Mutating a helical minibinder against an Acidobacteriota creatinase N-terminal domain protein

The target is a creatinase N-terminal domain-containing protein from unclassified Acidobacteriota, and the sequence used here may be just one domain of it.

Target sequence: MELTEAHLRRLQSLLAAGFAPISFPLFPAQAAVEKYGFAALLQPVEAGRFQLAAQPGFLIEGNLAVLVEQGGEQWFVWKSRRVRATPKLLADLGRFREELERALEIAGIV

The site is made of strands and neighbouring loops. The strands contribute nonpolar residues such as L41, V45, V66, V68, V77 and W78, along with the polar Q43, E46, Q51 and Q70. The loops supply L26, F27, Q30, A53, A54, K79 and S80, among others.

Starting binder, 81 residues: MKNFTKNEKRKYEFALKRLKALIKDIKEGGVDDLFFKAVIRQIFEFLGSQKLRKAFAKEFFKKVKDKKWRKLFKEVLKEYQ

This is the structural model for those sequences.
Amino acid sequence: MELTEAHLRRLQSLLAAGFAPISFPLFPAQAAVEKYGFAALLQPVEAGRFQLAAQPGFLIEGNLAVLVEQGGEQWFVWKSRRVRATPKLLADLGRFREELERALEIAGIV
Amino acid sequence: MKNFTKNEKRKYEFALKRLKALIKDIKEGGVDDLFFKAVIRQIFEFLGSQKLRKAFAKEFFKKVKDKKWRKLFKEVLKEYQ
Repeated sequence: MELTEAHLRRLQSLLAAGFAPISFPLFPAQAAVEKYGFAALLQPVEAGRFQLAAQPGFLIEGNLAVLVEQGGEQWFVWKSRRVRATPKLLADLGRFREELERALEIAGIV
Repeated sequence: MKNFTKNEKRKYEFALKRLKALIKDIKEGGVDDLFFKAVIRQIFEFLGSQKLRKAFAKEFFKKVKDKKWRKLFKEVLKEYQ
């Protein structure tokens, strides 16, 4: 689905809420936002709305890391780089998701 | 692309973009087994249905010929059967 004018206005609302646009080289046309070190990919849907296209993640050197479990600990991993997902980072991830969903008025990822 | 709904088509096309990115990351180096499998699991969760996962798997095996990556992909496939 291509972005409509309503989608663009909703993206502007995200900027007003403190999110910044971000692009990933292999997804140049994919809508994405970041805030305080976390990012999310946005999938456009009907009525100018968005869904999360994947779980939000921590940024490692500008790249969207994946949350995994290894050795009884949780880690954000991108390629061979990793950052331990401390309780603070997990709480920040949760806050990022809540702020984003509130700003987008979305029902979450289904 | 078969009898996909519009939503299924959007999901599938996005998953293929992620696959292209993963293949490029593999060629550039630094992708380990843990990261590879985590990305494939994320894609399968996003796709949500066995119909879409099977279509994605066909495309994966068409584009990726390396024995190691095919083996790791099959391991993740078994988790979703």

The structures and binding effects below all come from a prediction model, so take them as plausible estimates that have not been measured. Each mutant is built on, and compared with, the working design, meaning the best one so far. At first that is the starting binder, which the model cannot place reliably on the target.

Mutant 1. F35L replaces an aromatic ring in the binder's second helix with a smaller, branched side chain. With the starting binder's position uncertain, F35 has no partners we can name. The mutation is predicted to be deleterious and is dropped. The leucine version does not dock convincingly either, so there are no contacts to explain the difference.

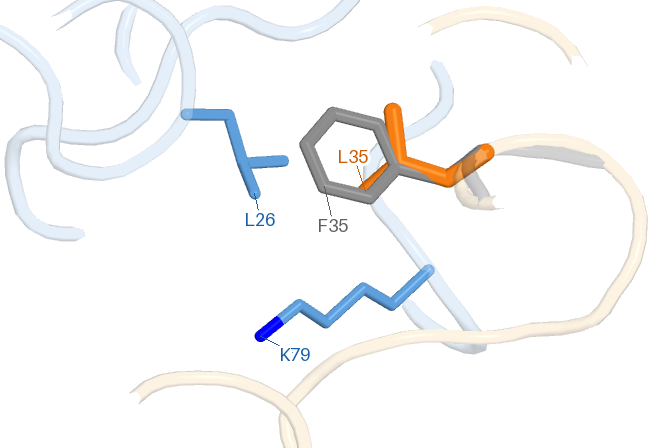
F35L near target L26 and K79, with the old binder overlaid on the new pose, the old side chain in gray, the new one in orange and target residues in blue. Only one of the repeated predictions is pictured each time, with dashes for its possible hydrogen bonds; only those that persist from model to model count as bonds in the text.

Mutant 2. F35Q puts a polar amide at the same position, where the phenylalanine has no established contacts. The modelled interaction gets weaker, and F35 stays. The binder's placement remains uncertain. Leucine and glutamine both remove the ring, which hints that it is useful, though this is thin evidence.

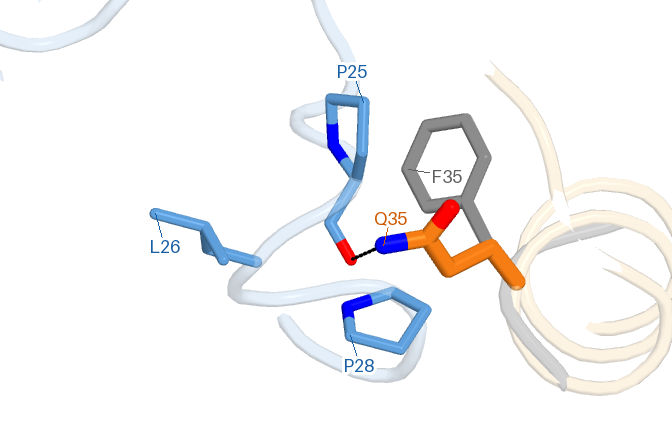
F35Q with target P25, L26 and P28, the old binder overlaid on the new pose.

Mutant 3. R18Y/K20L exchanges two positive residues in the binder's first helix, neither with known partners, for an aromatic and an aliphatic one. The pair is predicted to impair binding and is discarded. The added hydrophobic surface yields no dependable binding mode, and the effects of the two mutations cannot be separated.

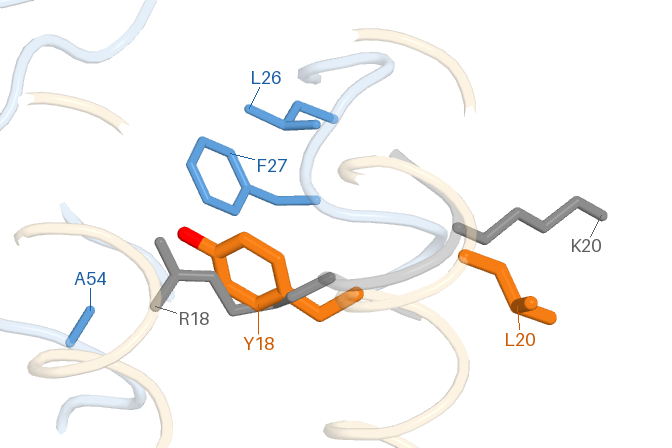
R18Y/K20L with target L26, F27 and A54.

Mutant 4. R18L changes only the arginine, whose contacts are still undefined, to a helix-friendly leucine. The prediction is that this is deleterious, so R18 remains. The complex is again too uncertain to offer a structural reason.

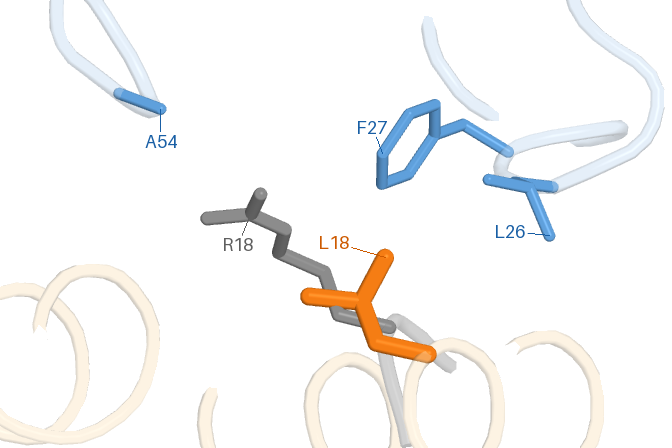
R18L with target L26, F27 and A54.

Mutant 5. V31M puts a longer, more flexible side chain in the loop between the binder's first two helices. The valine has no assignable target contact at this point. Methionine is predicted to impair binding and is not kept. It leaves the docking unresolved, so the cause is unclear.

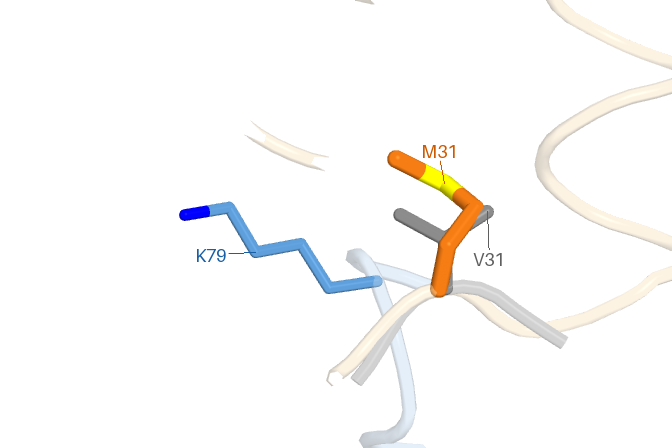
V31M with target K79.

Mutant 6. D25E/V39A lengthens an acidic side chain in the binder's first helix and trims a hydrophobic one in the second. Neither original residue can be tied to a target partner yet. Together they make the modelled interaction weaker, and both are left behind. No trustworthy pose emerges, and either mutation could be responsible.

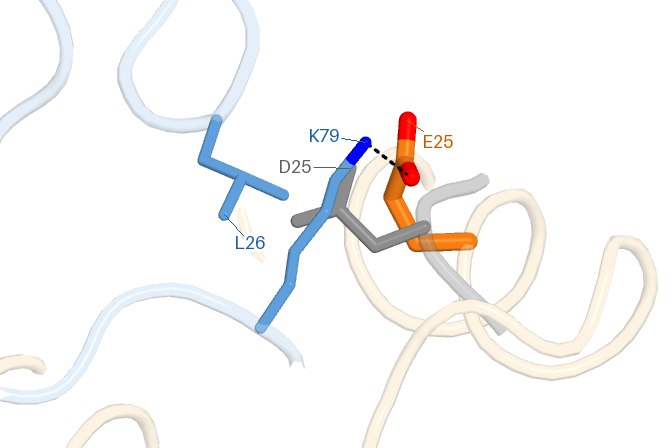
D25E, one of the two mutations, with target L26 and K79.

Mutant 7. F35Y adds a hydroxyl to the binder's ring at position 35, still without defined partners. This is predicted to be beneficial, and the mutant becomes the working design. The binder now has a credible pose, in which Y35 lies against target V77, W78 and K79. An aromatic ring suits such a patch of nonpolar groups, which includes the hydrocarbon stem of a lysine. The hydroxyl shows no hydrogen bond to the target, however, so the contacts do not explain the advantage over phenylalanine.

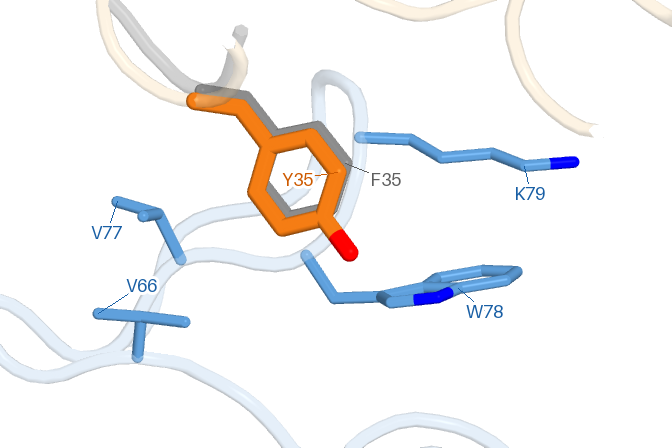
F35Y with target V66, V77, W78 and K79.

Mutant 8. A21G/Y35F removes the methyl of binder A21, which rests on target L26, and the hydroxyl of Y35, which sits against V77, W78 and K79. The combination is predicted to impair binding, so A21 and Y35 stay. The well-defined pose disappears. Glycine gives up a nonpolar contact and may loosen the helix, but the other mutation undoes the step that first gave a pose, so neither can be singled out.

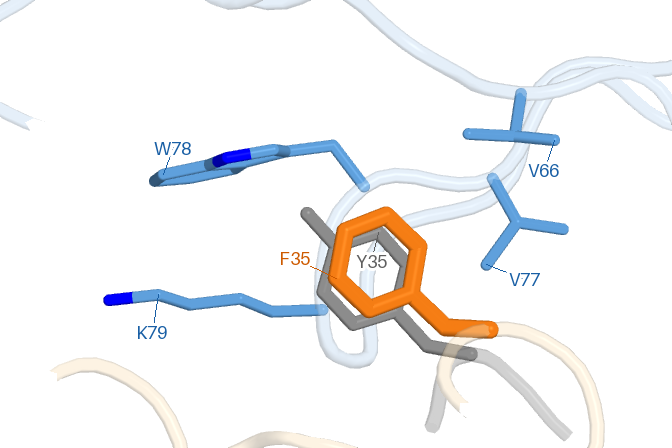
Y35F, one of the two mutations, with target V66, V77, W78 and K79.

Mutant 9. E45F places a large aromatic in the binder's second helix, replacing a glutamate that has no consistent contact with the target. The modelled interaction gets much weaker, and the mutation is rejected. The model can no longer settle on a placement. No lost E45 contact accounts for this; perhaps the glutamate supports the binder's own structure, or the ring encourages competing orientations.

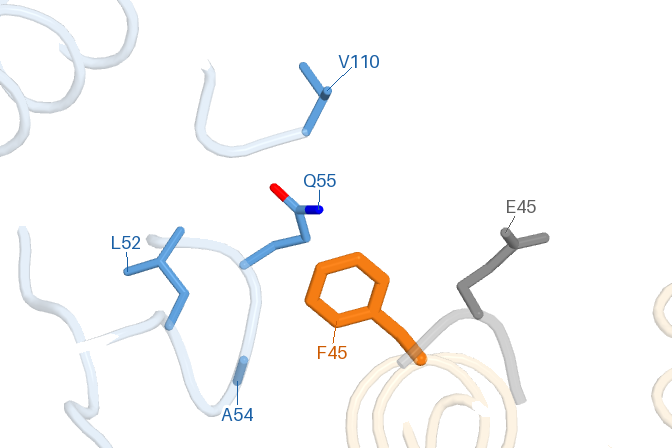
E45F with target L52, A54, Q55 and V110.

Mutant 10. K11E/A38V reverses the charge of binder K11, which only grazes target Q51, and enlarges binder A38, which sits against target V66. The pair is predicted to be strongly deleterious and is not carried forward. Reliable docking is lost. A β-branched valine is a poorer helix former than alanine and could crowd V66, although the charge reversal may contribute too.

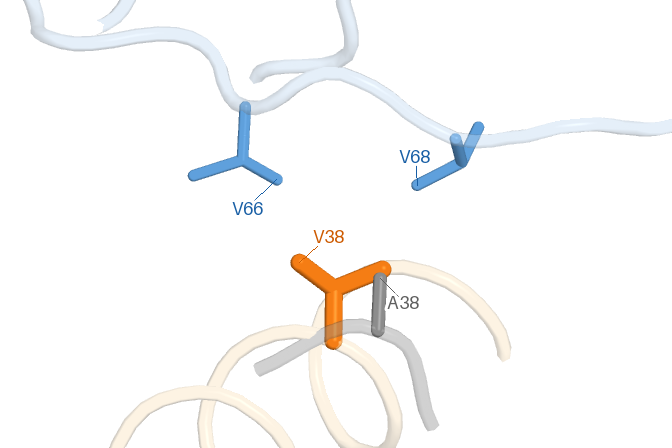
A38V, one of the two mutations, with target V66 and V68.

Mutant 11. F14Y adds a hydroxyl to a ring in the binder's first helix that nestles among target F27, Q30 and A53. It is predicted to impair binding, and F14 is retained. The pose becomes uncertain. A likely reason is that this largely nonpolar spot has no room or partner for a hydroxyl, which is costly to bury without a hydrogen bond.

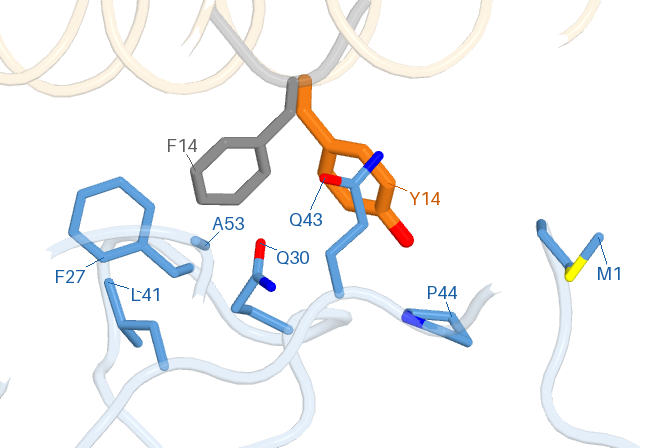
F14Y with surrounding target residues, including F27, Q30, L41, Q43 and A53.

Mutant 12. A38G removes the binder methyl that meets target V66. The modelled interaction gets stronger, and G38 joins the working design. The glycine only brushes V66 and V68, but binder Y35 now reaches V66, and binder D32 forms a main-chain hydrogen bond with the backbone of target K79. Glycine usually costs helix stability, but here the missing side chain probably lets the helix settle closer. That would also fit the result for the valine-containing mutant 10.

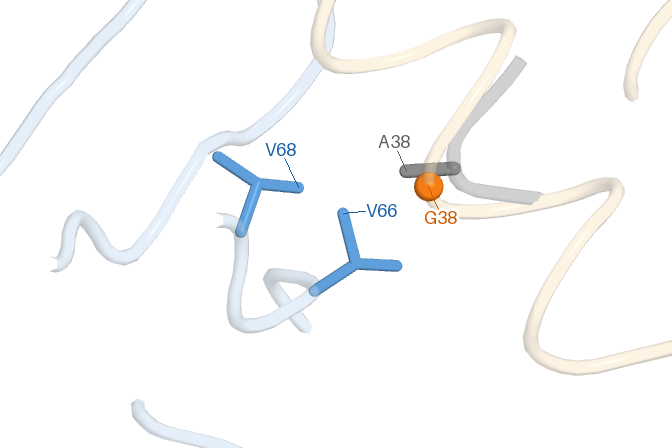
A38G with target V66 and V68.

Mutant 13. N7E/F46L adds a negative charge at binder N7, which lightly touches target Q51, and shrinks binder F46, which leans on target A53. This pair is predicted to improve binding substantially, and both mutations are adopted. E7 still just skims Q51, while L46 makes only glancing contact with target L52 and A53. These contacts do not explain so large a gain. Leucine may relieve crowding, or glutamate may stabilize the start of a lysine-rich helix, but neither mutation is tested alone.

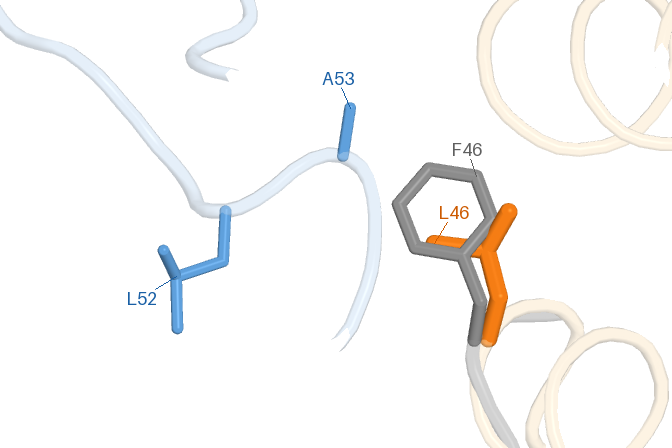
F46L, one of the two mutations, with target L52 and A53.

Mutant 14. Y35K substitutes a flexible, positive side chain for the binder ring that now covers target V66, V77, W78 and K79. The change is predicted to be highly deleterious, so Y35 stays. The binder loses its defined position. Lysine presumably cannot replace the broad surface of a ring, and it would bring a like charge close to K79.

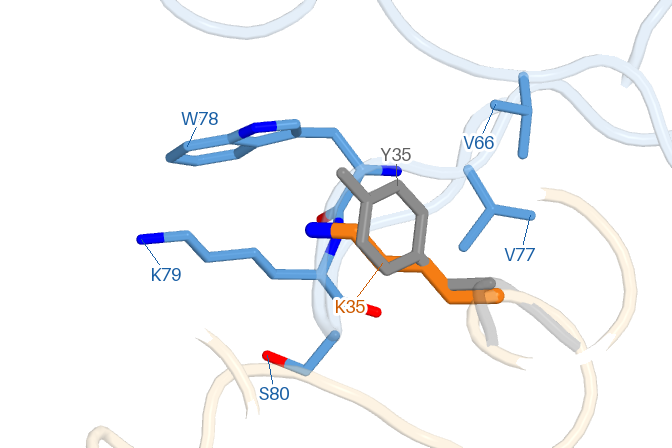
Y35K with target V66, V77, W78, K79 and S80, the two designs superimposed.

Mutant 15. R18I swaps the binder arginine that lies along target F27 for a shorter, β-branched hydrophobe. The modelled interaction becomes far weaker, and the arginine is kept. I18 still touches F27, but binder R10 loses its contact with target V45, suggesting that the helix shifts. Arginine's long stem and flat, charged head can suit an aromatic neighbour well. Such a preference would fit the leucine and tyrosine mutants too, though their poses are uncertain.

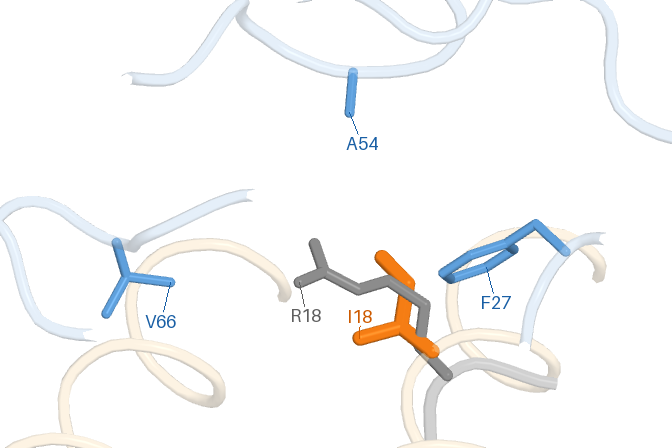
R18I with target F27, A54 and V66.

Mutant 16. A21F puts a bulky ring where the binder's alanine meets target L26. It is predicted to impair binding severely and is discarded. F21 still contacts L26, but further along the helix binder F14 loses target Q30 and A53, and binder R10 loses V45. The ring seems to act as a wedge, lifting the helix away from its other partners.

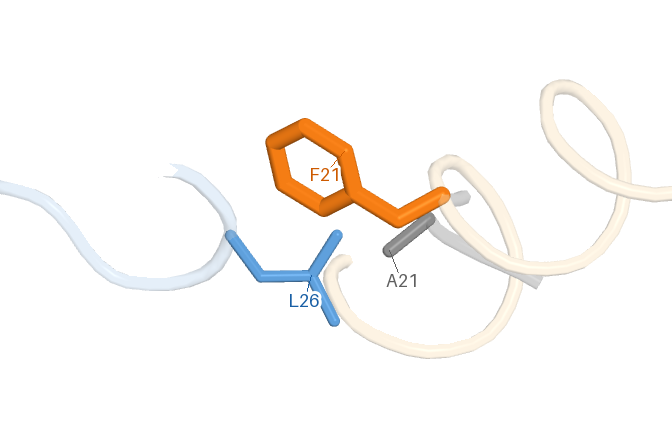
A21F with target L26.

Mutant 17. K24F introduces a ring one helical turn further on, replacing a binder lysine with no lasting target contact. The mutation is predicted to be beneficial and enters the working design. F24 lies against target L26, binder F14 gains L41 and A54, and binder R10 forms a salt bridge with E46. In exchange, the salt bridge from binder D25 to K79 goes, as do the contacts of binder D32 with V77 and binder Q42 with V66. Position 24 apparently has the room that 21 lacks, so a ring can cover L26 while the first helix seats more fully.

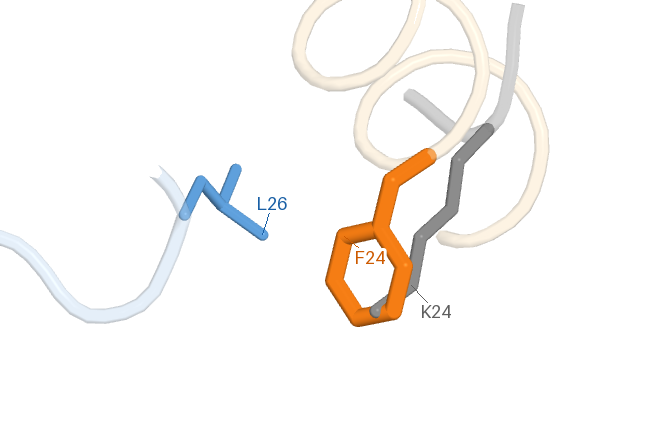
K24F with target L26.

Mutant 18. R10S shortens a binder arginine that runs over target Q43 and V45 and pairs with E46. The modelled interaction gets weaker, so R10 remains. Serine hydrogen-bonds to Q43 but makes neither of the other contacts. Binder F14 also loses A54, and the hydrogen bonds from binder K17 to Q30 and from the G29 backbone to K79 disappear. The D25–K79 salt bridge and the Q42–V66 contact return, evidently without compensating. Arginine probably suits this spot because it provides both a nonpolar stem and a positive tip.

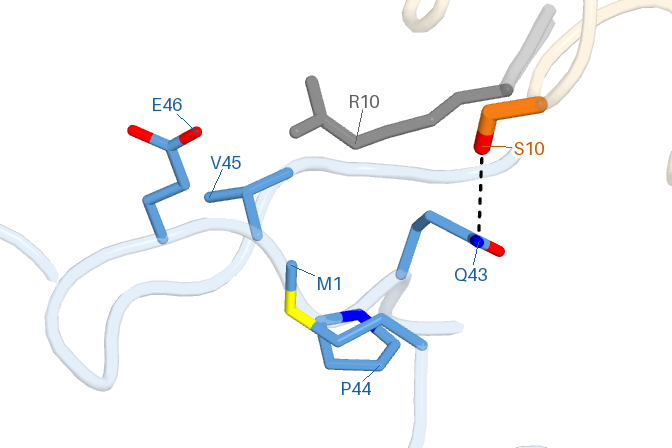
R10S with target M1, Q43, P44, V45 and E46.

Mutant 19. Y35F, this time alone, removes the hydroxyl from the binder ring lying against target V66, V77, W78 and K79. The mutation is predicted to be neutral, and the working design keeps its tyrosine. F35 touches the same residues. In this more developed interface the ring appears to do the work, so the advantage of tyrosine in mutant 7 seems to depend on the rest of the sequence.

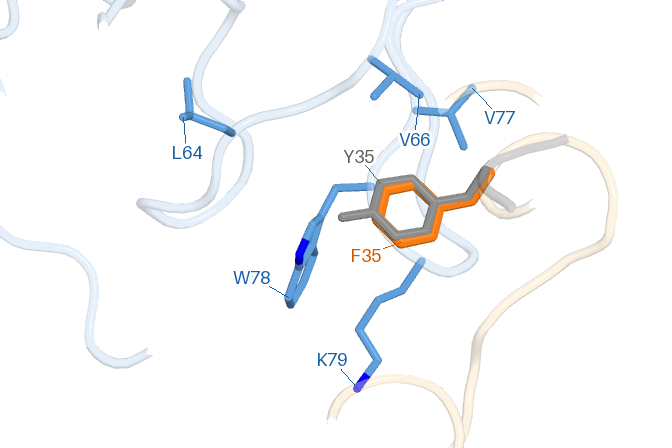
Y35F with target L64, V66, V77, W78 and K79.

The best design overall is mutant 17, which is N7E/K24F/F35Y/A38G/F46L relative to the start. It has a confidently modelled interface and is predicted to bind far better than the starting binder.

Its sequence: MKNFTKEEKRKYEFALKRLKALIFDIKEGGVDDLYFKGVIRQIFELLGSQKLRKAFAKEFFKKVKDKKWRKLFKEVLKEYQ

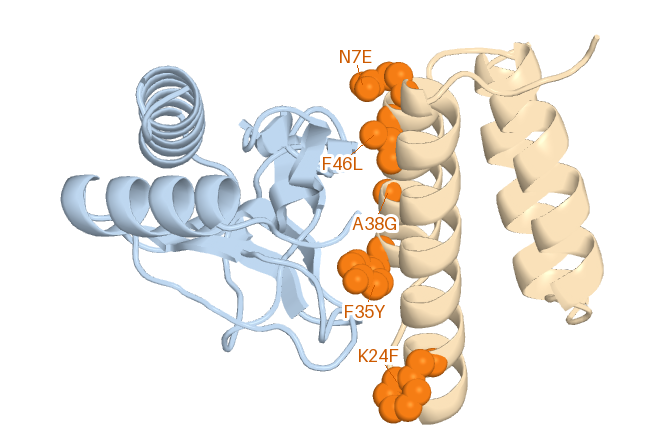
The whole final complex, with the target in pale blue, the binder in pale orange and the side chains that differ from the start as orange spheres.

For this target, the predictions favor an aromatic ring at binder position 35, tyrosine or phenylalanine in the finished interface, against target V66, V77, W78 and K79. Glycine is preferred nearby at 38. The binder's loop adds backbone hydrogen bonds from G29 and D32 to target K79 and from G30 to S80, while binder E28 pairs with the charge of K79.

Along the first helix, they favor phenylalanine at 14 among target F27, Q30, L41, A53 and A54, arginine at 18 against F27, a small alanine at 21, and phenylalanine at 24 over L26. A long positive side chain at 10 spans target Q43 and V45 to reach E46, which also pairs with binder K6. E7 and L46 are supported only as a pair.

The changes the predictions argue against are added bulk at 21 and probably 38, a hydroxyl on the ring at 14, a non-aromatic residue at 35, a short side chain at 10, and hydrophobic replacements for R18 or E45. Extra hydrophobic surface is expected to help only where it fits without displacing the rest of the interface.